Side-chain replacements in a nanobody designed against a DUF4926 protein

The target is a bacterial DUF4926 domain-containing protein.

Target sequence: MSIKEHDCVVLTADLPKEGLKAGDVGTVVHIHGGGVAYEIEFMTFAGKTIAVATVEASDVRPVGERDVSHVRELASAFAGSRCSF

Starting nanobody, numbered sequentially along the chain: QVKLQESGGGLVQPGGSLRLSCASSVPISIFHIIGWYRQAPGKQRELVAGIFSSGGTAYADSVKGRFTISRDDAKNTVFLQMNSLTTEDTAVYYCNAFTYRYGRSYEYWGQGTQVTVSS

A model of the two together, with the target as the first chain:
């Protein structure tokens, strides 16, 4: 319906192979078949691209007017290592 | 250069089945999505089905439950199994592949194969 190229969208399903979870926000970089699926770029707040994934329309929604940003830290590949003094 | 070649189109009665194949000159694993569009006379080209590099799929509402897309990476081939065909499925079916790299979109098209469903 209203999802356009460059819009922000929210995942409604996990993308385990990309390390992404429902609730993650990305930017549409291409629209497939008039909105049957989308190509979406997911980045950290630091601007690092996590993945560019193809997502079917049923697994995303537009960012809503009442959405509040939330932070999810990507899981470390190494056990127990967090930046602490 | 990427080349996509469709096969398997033809004439079939309503309720019948067809299987389309799309052979790629390059490994299909490089595509973010590969699949099928169709265009009927007087209509806009529409996405029918796509299969993602992740293994996920997408289908147009009009074909869900009747069409199944699959891939064989060893053969660089994508298949569309089309069951319970109706006259509304009559169209030229095009293989289409898409990838995104270095901030750019790349899209490739086959020449098309005719599917005709008539009683």
């Amino acid at each position: 319906m209203s999802i356009k190229e460059h819009d922000c969208v929210v995942l409604t399903a996990d993308l385990p192979k990309e390390g992404l979870k429902a609730g993650d926000v990305g930017t549409v970089v291409h629209i497939h078949g008039g909105g049957v699926a989308y190509e979406i770029e997911f980045m950290t707040f630091a601007g690092k691209t996590i993945a560019v994934a193809t997502v079917e329309a049923s697994d995303v929604r537009p960012v809503g007017e009442r959405d509040v940003s939330h932070v999810r830290e990507l899981a470390s590949a190494f056990a127990g290592s967090r930046c602490s003094f | 250069q990427v080349k996509l070649q469709e096969s398997g189109g033809g004439l079939v009665q309503p309720g019948g089945s067809l299987r389309l194949s799309c052979a790629s000159s390059v490994p299909i694993s490089i595509f973010h999505i590969i699949g099928w569009y169709r265009q009927a006379p007087g209509k806009q080209r529409e996405l029918v089905a796509g299969i993602f590099s992740s293994g996920g799929t997408a289908y147009a509402d009009s074909v869900k439950g009747r069409f199944t897309i699959s891939r064989d990476d060893a053969k660089n081939t994508v298949f569309l199994q089309m069951n319970s065909l109706t006259t509304e499925d009559t169209a030229v079916y095009y293989c289409n592949a898409f990838t995104y790299r270095y901030g750019r979109s790349y899209e490739y098209w086959g020449q098309g194969t005719q599917v005709t469903v008539s009683s």

All structures and outcomes described here are computed predictions, and none has been confirmed by experiment.

The replacement S54D, in the binder's CDR2, greatly weakens predicted affinity. S54 makes a backbone hydrogen bond to target K17, whereas the aspartate variant cannot be placed reliably on the target. Repulsion from the nearby target E18 is a plausible cause, and the starting design is retained.

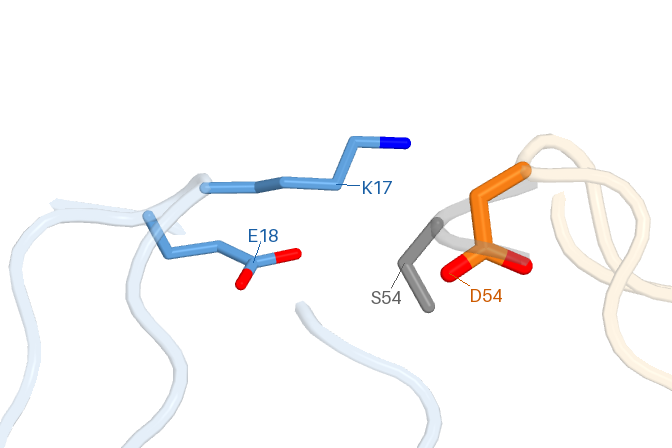
S54D beside target K17 and E18, with the old side chain in gray, the new one in orange and target residues in blue. In every panel, a dashed line is a polar contact in that particular model; a bond that most other predictions lack is treated as absent in the text.

The same serine is changed to asparagine, S54N, and the predicted outcome is an improvement in binding. N54 keeps the backbone hydrogen bond to target K17 and also rests against target E18, forming a hydrogen bond with it. A neutral amide can donate a hydrogen bond to a carboxylate, which may explain why it differs so much from the similarly sized aspartate. S54N is carried forward.

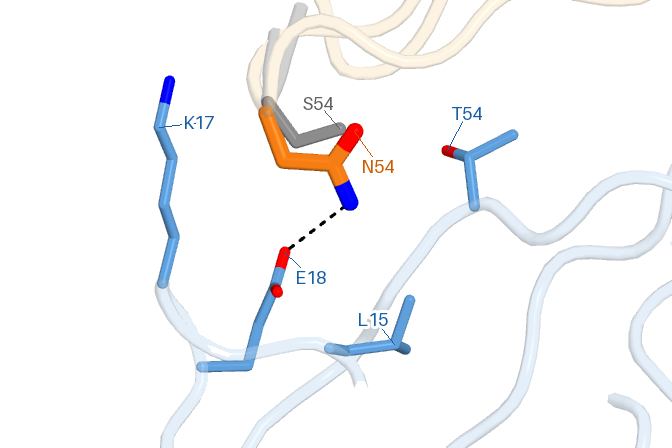
S54N with target L15, K17, E18 and T54.

The I33M variant, altered in CDR1, is predicted to bind far less strongly than the best design so far. I33 lies against target H32 and T54, but methionine keeps only the H32 contact. Binder H32 also loses its backbone hydrogen bond to target T54, while binder L47 and F52 part from target H32 and V55, respectively. The branched isoleucine may help seat the surrounding residues in this background, and it stays.

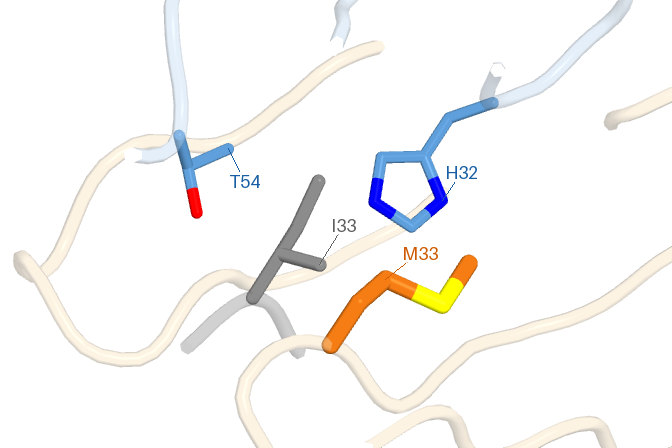
I33M with target H32 and T54.

Introducing H32N, I33M and A58L together yields a stronger predicted binder. N32 retains the histidine's contact with target E39 and backbone hydrogen bond to target T54, but gives up the hydrogen bond to E39 and the contact with target V52. M33 again touches only target H32. In CDR2, where A58 scarcely reaches the target, the larger leucine packs against target V36 and E56.

Elsewhere, binder Y100 gains packing and a hydrogen bond with target E41, and binder S105 bonds to the backbone of target V29. Binder L47 loses target H32, and binder F52 loses target V55 and E56. The gains plausibly outweigh these losses, although no single replacement can be credited. All three are carried forward, including the methionine that is unfavorable alone.

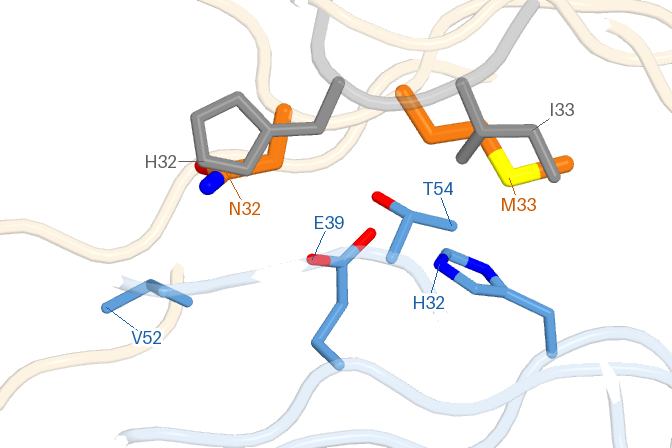
H32N and I33M with target H32, E39, V52 and T54.

I28V leaves predicted binding essentially unchanged. Neither isoleucine nor valine at this CDR1 position makes a lasting contact with the target, so shortening the side chain probably has little bearing on the interface. I28 is retained.

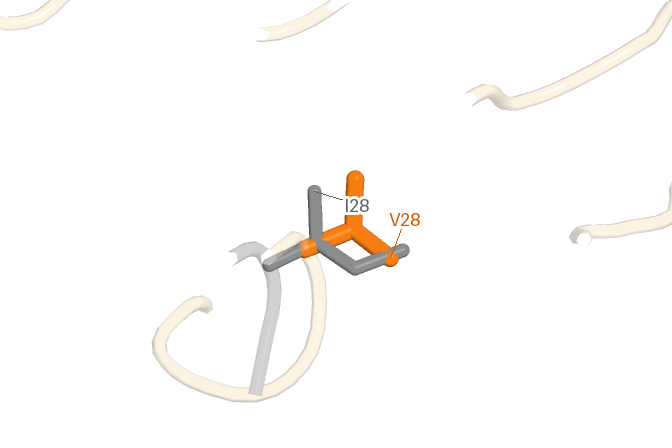
I28V, with no target residue near enough to be drawn.

In CDR3, Y100I sharply lowers predicted affinity. Y100 lies against target V29, E41 and V52 and hydrogen bonds to E41. Isoleucine still reaches both valines and touches target E39, but it loses E41, and the bond from binder S105 to the target V29 backbone disappears. A compact, branched side chain appears to be a poor substitute for the broad aromatic ring, and Y100 stays.

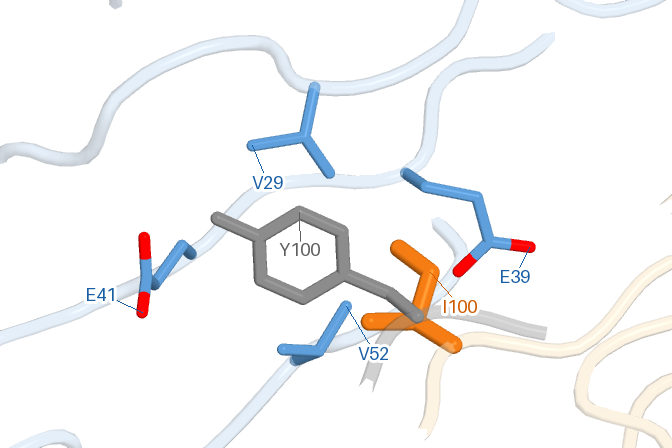
Y100I with target V29, E39, E41 and V52.

The binder receives N32R, and the result is a decline in computed binding. Where N32 touches target E39 and makes a backbone hydrogen bond to target T54, arginine forms a salt bridge with E39, packs against E39 and target V52, and hydrogen bonds to T54 and the V52 backbone. Binder N54, however, loses its hold on target K17 and its hydrogen bond to target E18. The favorable local charge pairing may therefore come at the expense of CDR2, and N32 is kept.

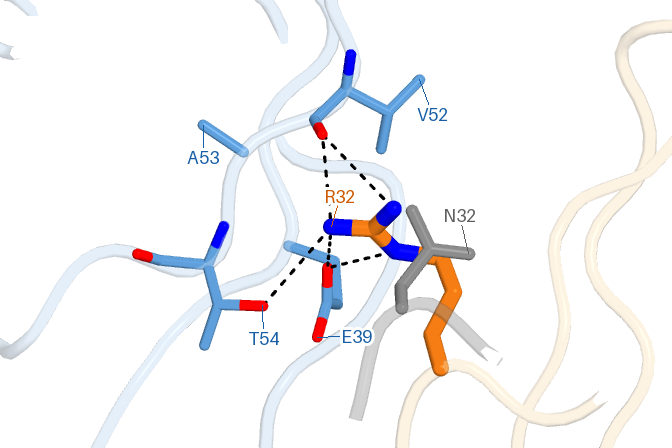
N32R with target E39, V52, A53 and T54.

The Y100L variant is expected to bind less strongly than the best design so far. Leucine keeps the tyrosine's contact with target V52 but loses target V29 and E41, and binder S105 again loses its bond to the V29 backbone. As with isoleucine, hydrophobic character alone seems insufficient, so tyrosine remains. The contacts do not explain why leucine costs less than isoleucine.

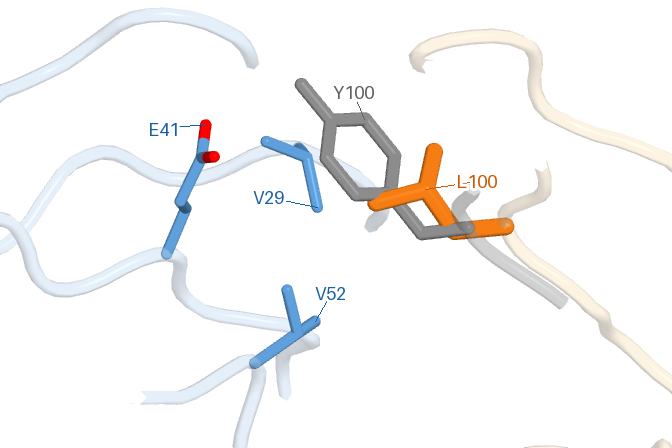
Y100L with target V29, E41 and V52.

With M33E, F52N and N54D swapped in, the nanobody becomes a much weaker predicted binder. Beforehand, M33 rests on target H32, F52 on target T54, and N54 engages target K17 and E18. Afterward, no dependable bound arrangement emerges. Adding carboxylates near an acidic surface and removing an aromatic ring could both contribute. N54D alone might suffice, given the earlier aspartate result, but the effects are not separated here and the set is discarded.

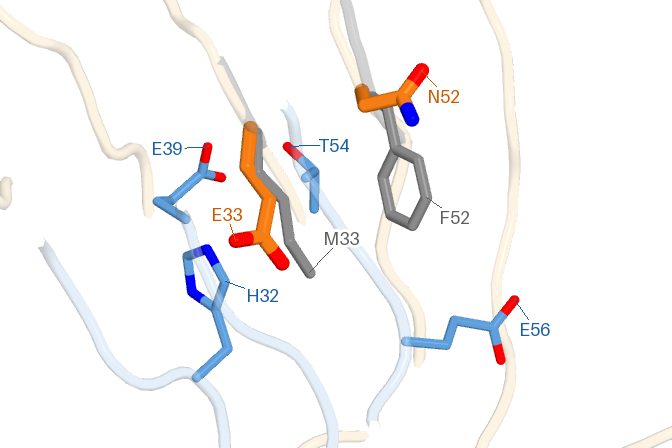
M33E and F52N, laid onto the earlier design's pose, with target H32, E39, T54 and E56.

Y100W leaves modelled binding about where it is. Tryptophan covers target V29 and V52 as tyrosine does, but lacks its packing and hydrogen bond with target E41. Binder N32 meanwhile gains a hydrogen bond to the V52 backbone. Set beside isoleucine and leucine, this suggests that an aromatic face over the valines matters more than the bond to E41. The best design so far keeps Y100.

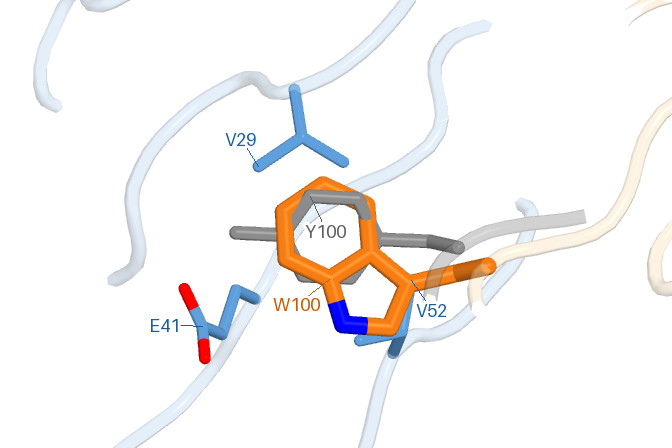
Y100W with target V29, E41 and V52.

For S105R, in CDR3, predicted affinity falls steeply. The small serine hydrogen bonds to the backbone of target V29, while the arginine variant has no well-defined position on the target. A long, charged side chain may be hard to accommodate so near the target backbone, and the replacement is not adopted.

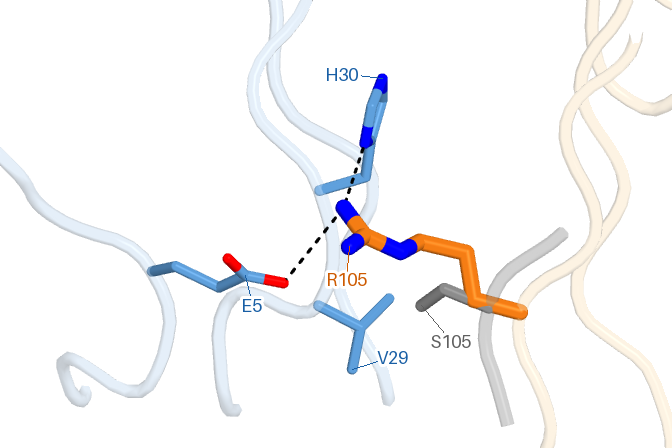
S105R with target E5, V29 and H30.

A change is made farther along CDR3, E107Y, and the outcome is a large decline in predicted binding. E107 only grazes target H30, yet with tyrosine the complex can no longer be modelled with confidence. So marginal a contact does not explain the size of the effect. E107 is retained.

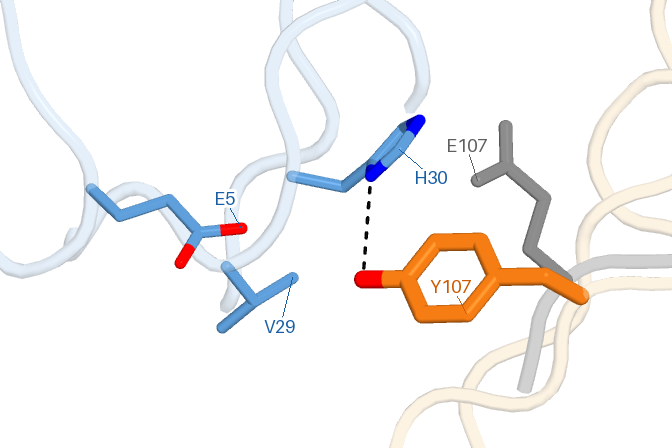
E107Y with target E5, V29 and H30.

The variant combining N54K, L58Y and Y100W appears, by prediction, to bind less strongly than the best design so far. K54 preserves the interactions with target K17 and touches target E18, but lacks the asparagine's hydrogen bond to it despite the complementary charge. Y58 keeps target V36 and loses target E56, which binder F52 now contacts. W100 covers target V29, E41 and V52 without bonding to E41, and binder S105 loses its bond to V29. Because Y100W alone is about neutral, the cost probably lies with position 54, position 58 or the combination. None of the three is kept.

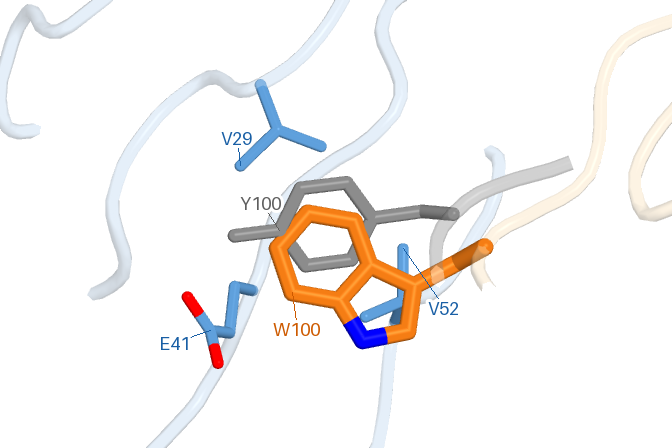
Y100W with target V29, E41 and V52.

Swapping in N54E, F98N and S105W produces a far weaker binder in the prediction. N54 engages target K17 and E18, F98 in CDR3 lies against target H30, H32 and E39, and S105 bonds to the target V29 backbone. The variant gives no trustworthy complex for comparison. An acid near E18, the loss of an aromatic ring and added bulk at position 105 are all possible liabilities, and the set is dropped without any one being isolated.

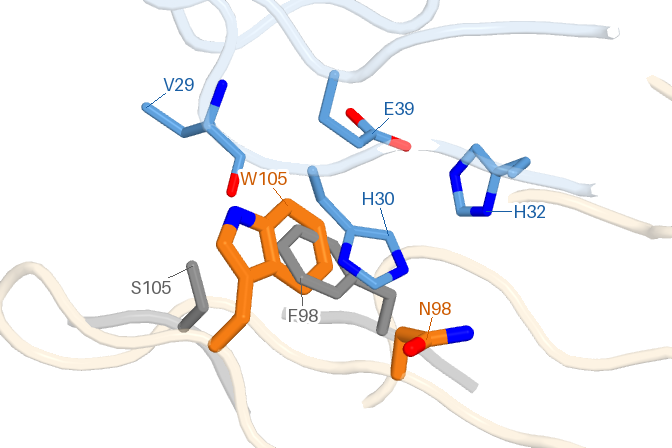
F98N and S105W with target V29, H30, H32 and E39.

Together, N32R, M33L and L58A greatly weaken predicted binding. The original residues span much of the site, with N32 at target E39 and T54, M33 at target H32, and L58 at target V36 and E56. The variant's placement is too uncertain to assign new contacts. Arginine is already unfavorable alone, and alanine probably forfeits the leucine's packing, while the role of M33L is unknown. The best design so far is unchanged.

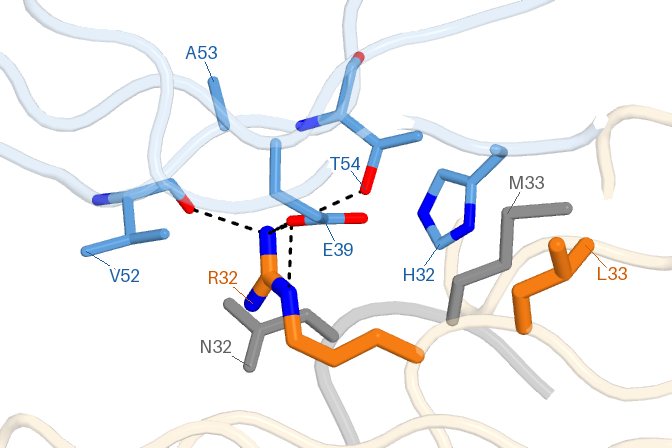
N32R and M33L with target H32, E39, V52, A53 and T54.

The replacement S105G improves predicted affinity. Glycine gives up the serine's hydrogen bond to the target V29 backbone and makes no persistent contact of its own, so the contacts do not account for the gain. Its small size or backbone flexibility may let CDR3 settle more comfortably, which would fit the poor results of the variants carrying arginine or tryptophan here. S105G is carried forward.

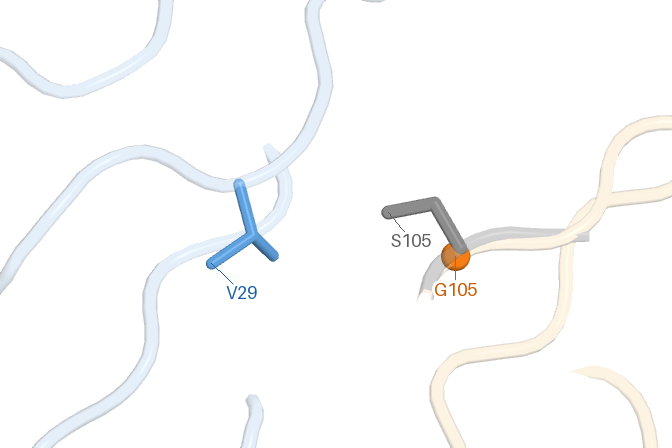
S105G with target V29.

The binder is changed by L58V, and the computed outcome is a decline in binding. Leucine reaches both target V36 and E56, whereas the shorter valine reaches only V36. Binder F52 picks up E56 and binder N32 gains a hydrogen bond to target E39, but binder N54 and E107 no longer pack against target K17 and H30, respectively. The leucine's reach seems better matched to this patch, and L58 stays.

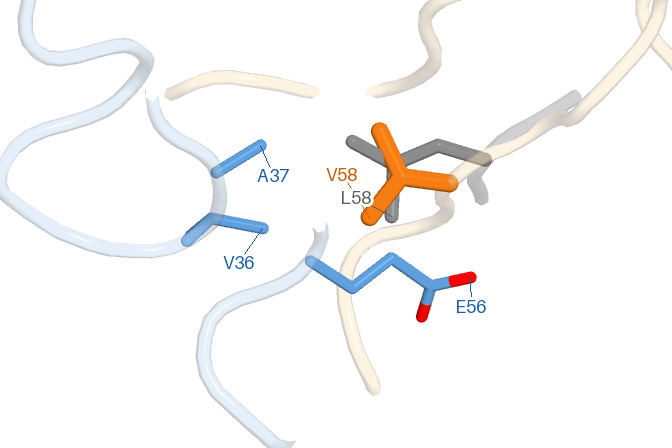
L58V with target V36, A37 and E56.

The best design overall carries H32N, I33M, S54N, A58L and S105G. It is predicted to bind far more strongly than the starting nanobody, and its interface is modelled with confidence.

Final sequence: QVKLQESGGGLVQPGGSLRLSCASSVPISIFNMIGWYRQAPGKQRELVAGIFSNGGTLYADSVKGRFTISRDDAKNTVFLQMNSLTTEDTAVYYCNAFTYRYGRGYEYWGQGTQVTVSS

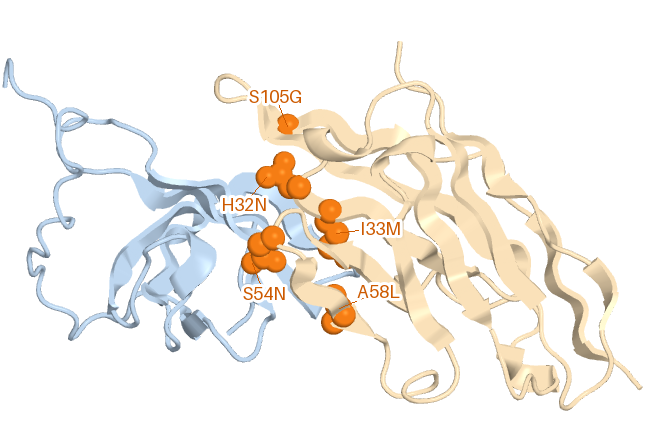
The whole final complex, with the target in pale blue, the binder in pale orange and side chains that differ from the start as orange spheres.

Against this target, the predictions favor aromatic packing from CDR3. Binder position 100 prefers tyrosine or tryptophan over target V29 and V52, and binder F98 covers target H30, H32 and E39, although it is never varied alone. In the same loop, glycine is favored at 105, and E107, beside target H30, is preferred to tyrosine. In CDR2, they favor a neutral amide at 54 for target K17 and E18, and leucine at 58 for target V36 and E56, with binder F52 lying on target T54. Binder N32 and M33 are supported only as a set with L58. Framework residues Y37 and L47 complete the interface around target G33 and V36 but are untested.

The predictions disfavor an acid at binder position 54, isoleucine or leucine at 100, bulk at 105, a shorter side chain at 58 and arginine at 32, where a new salt bridge comes with lost contacts in CDR2.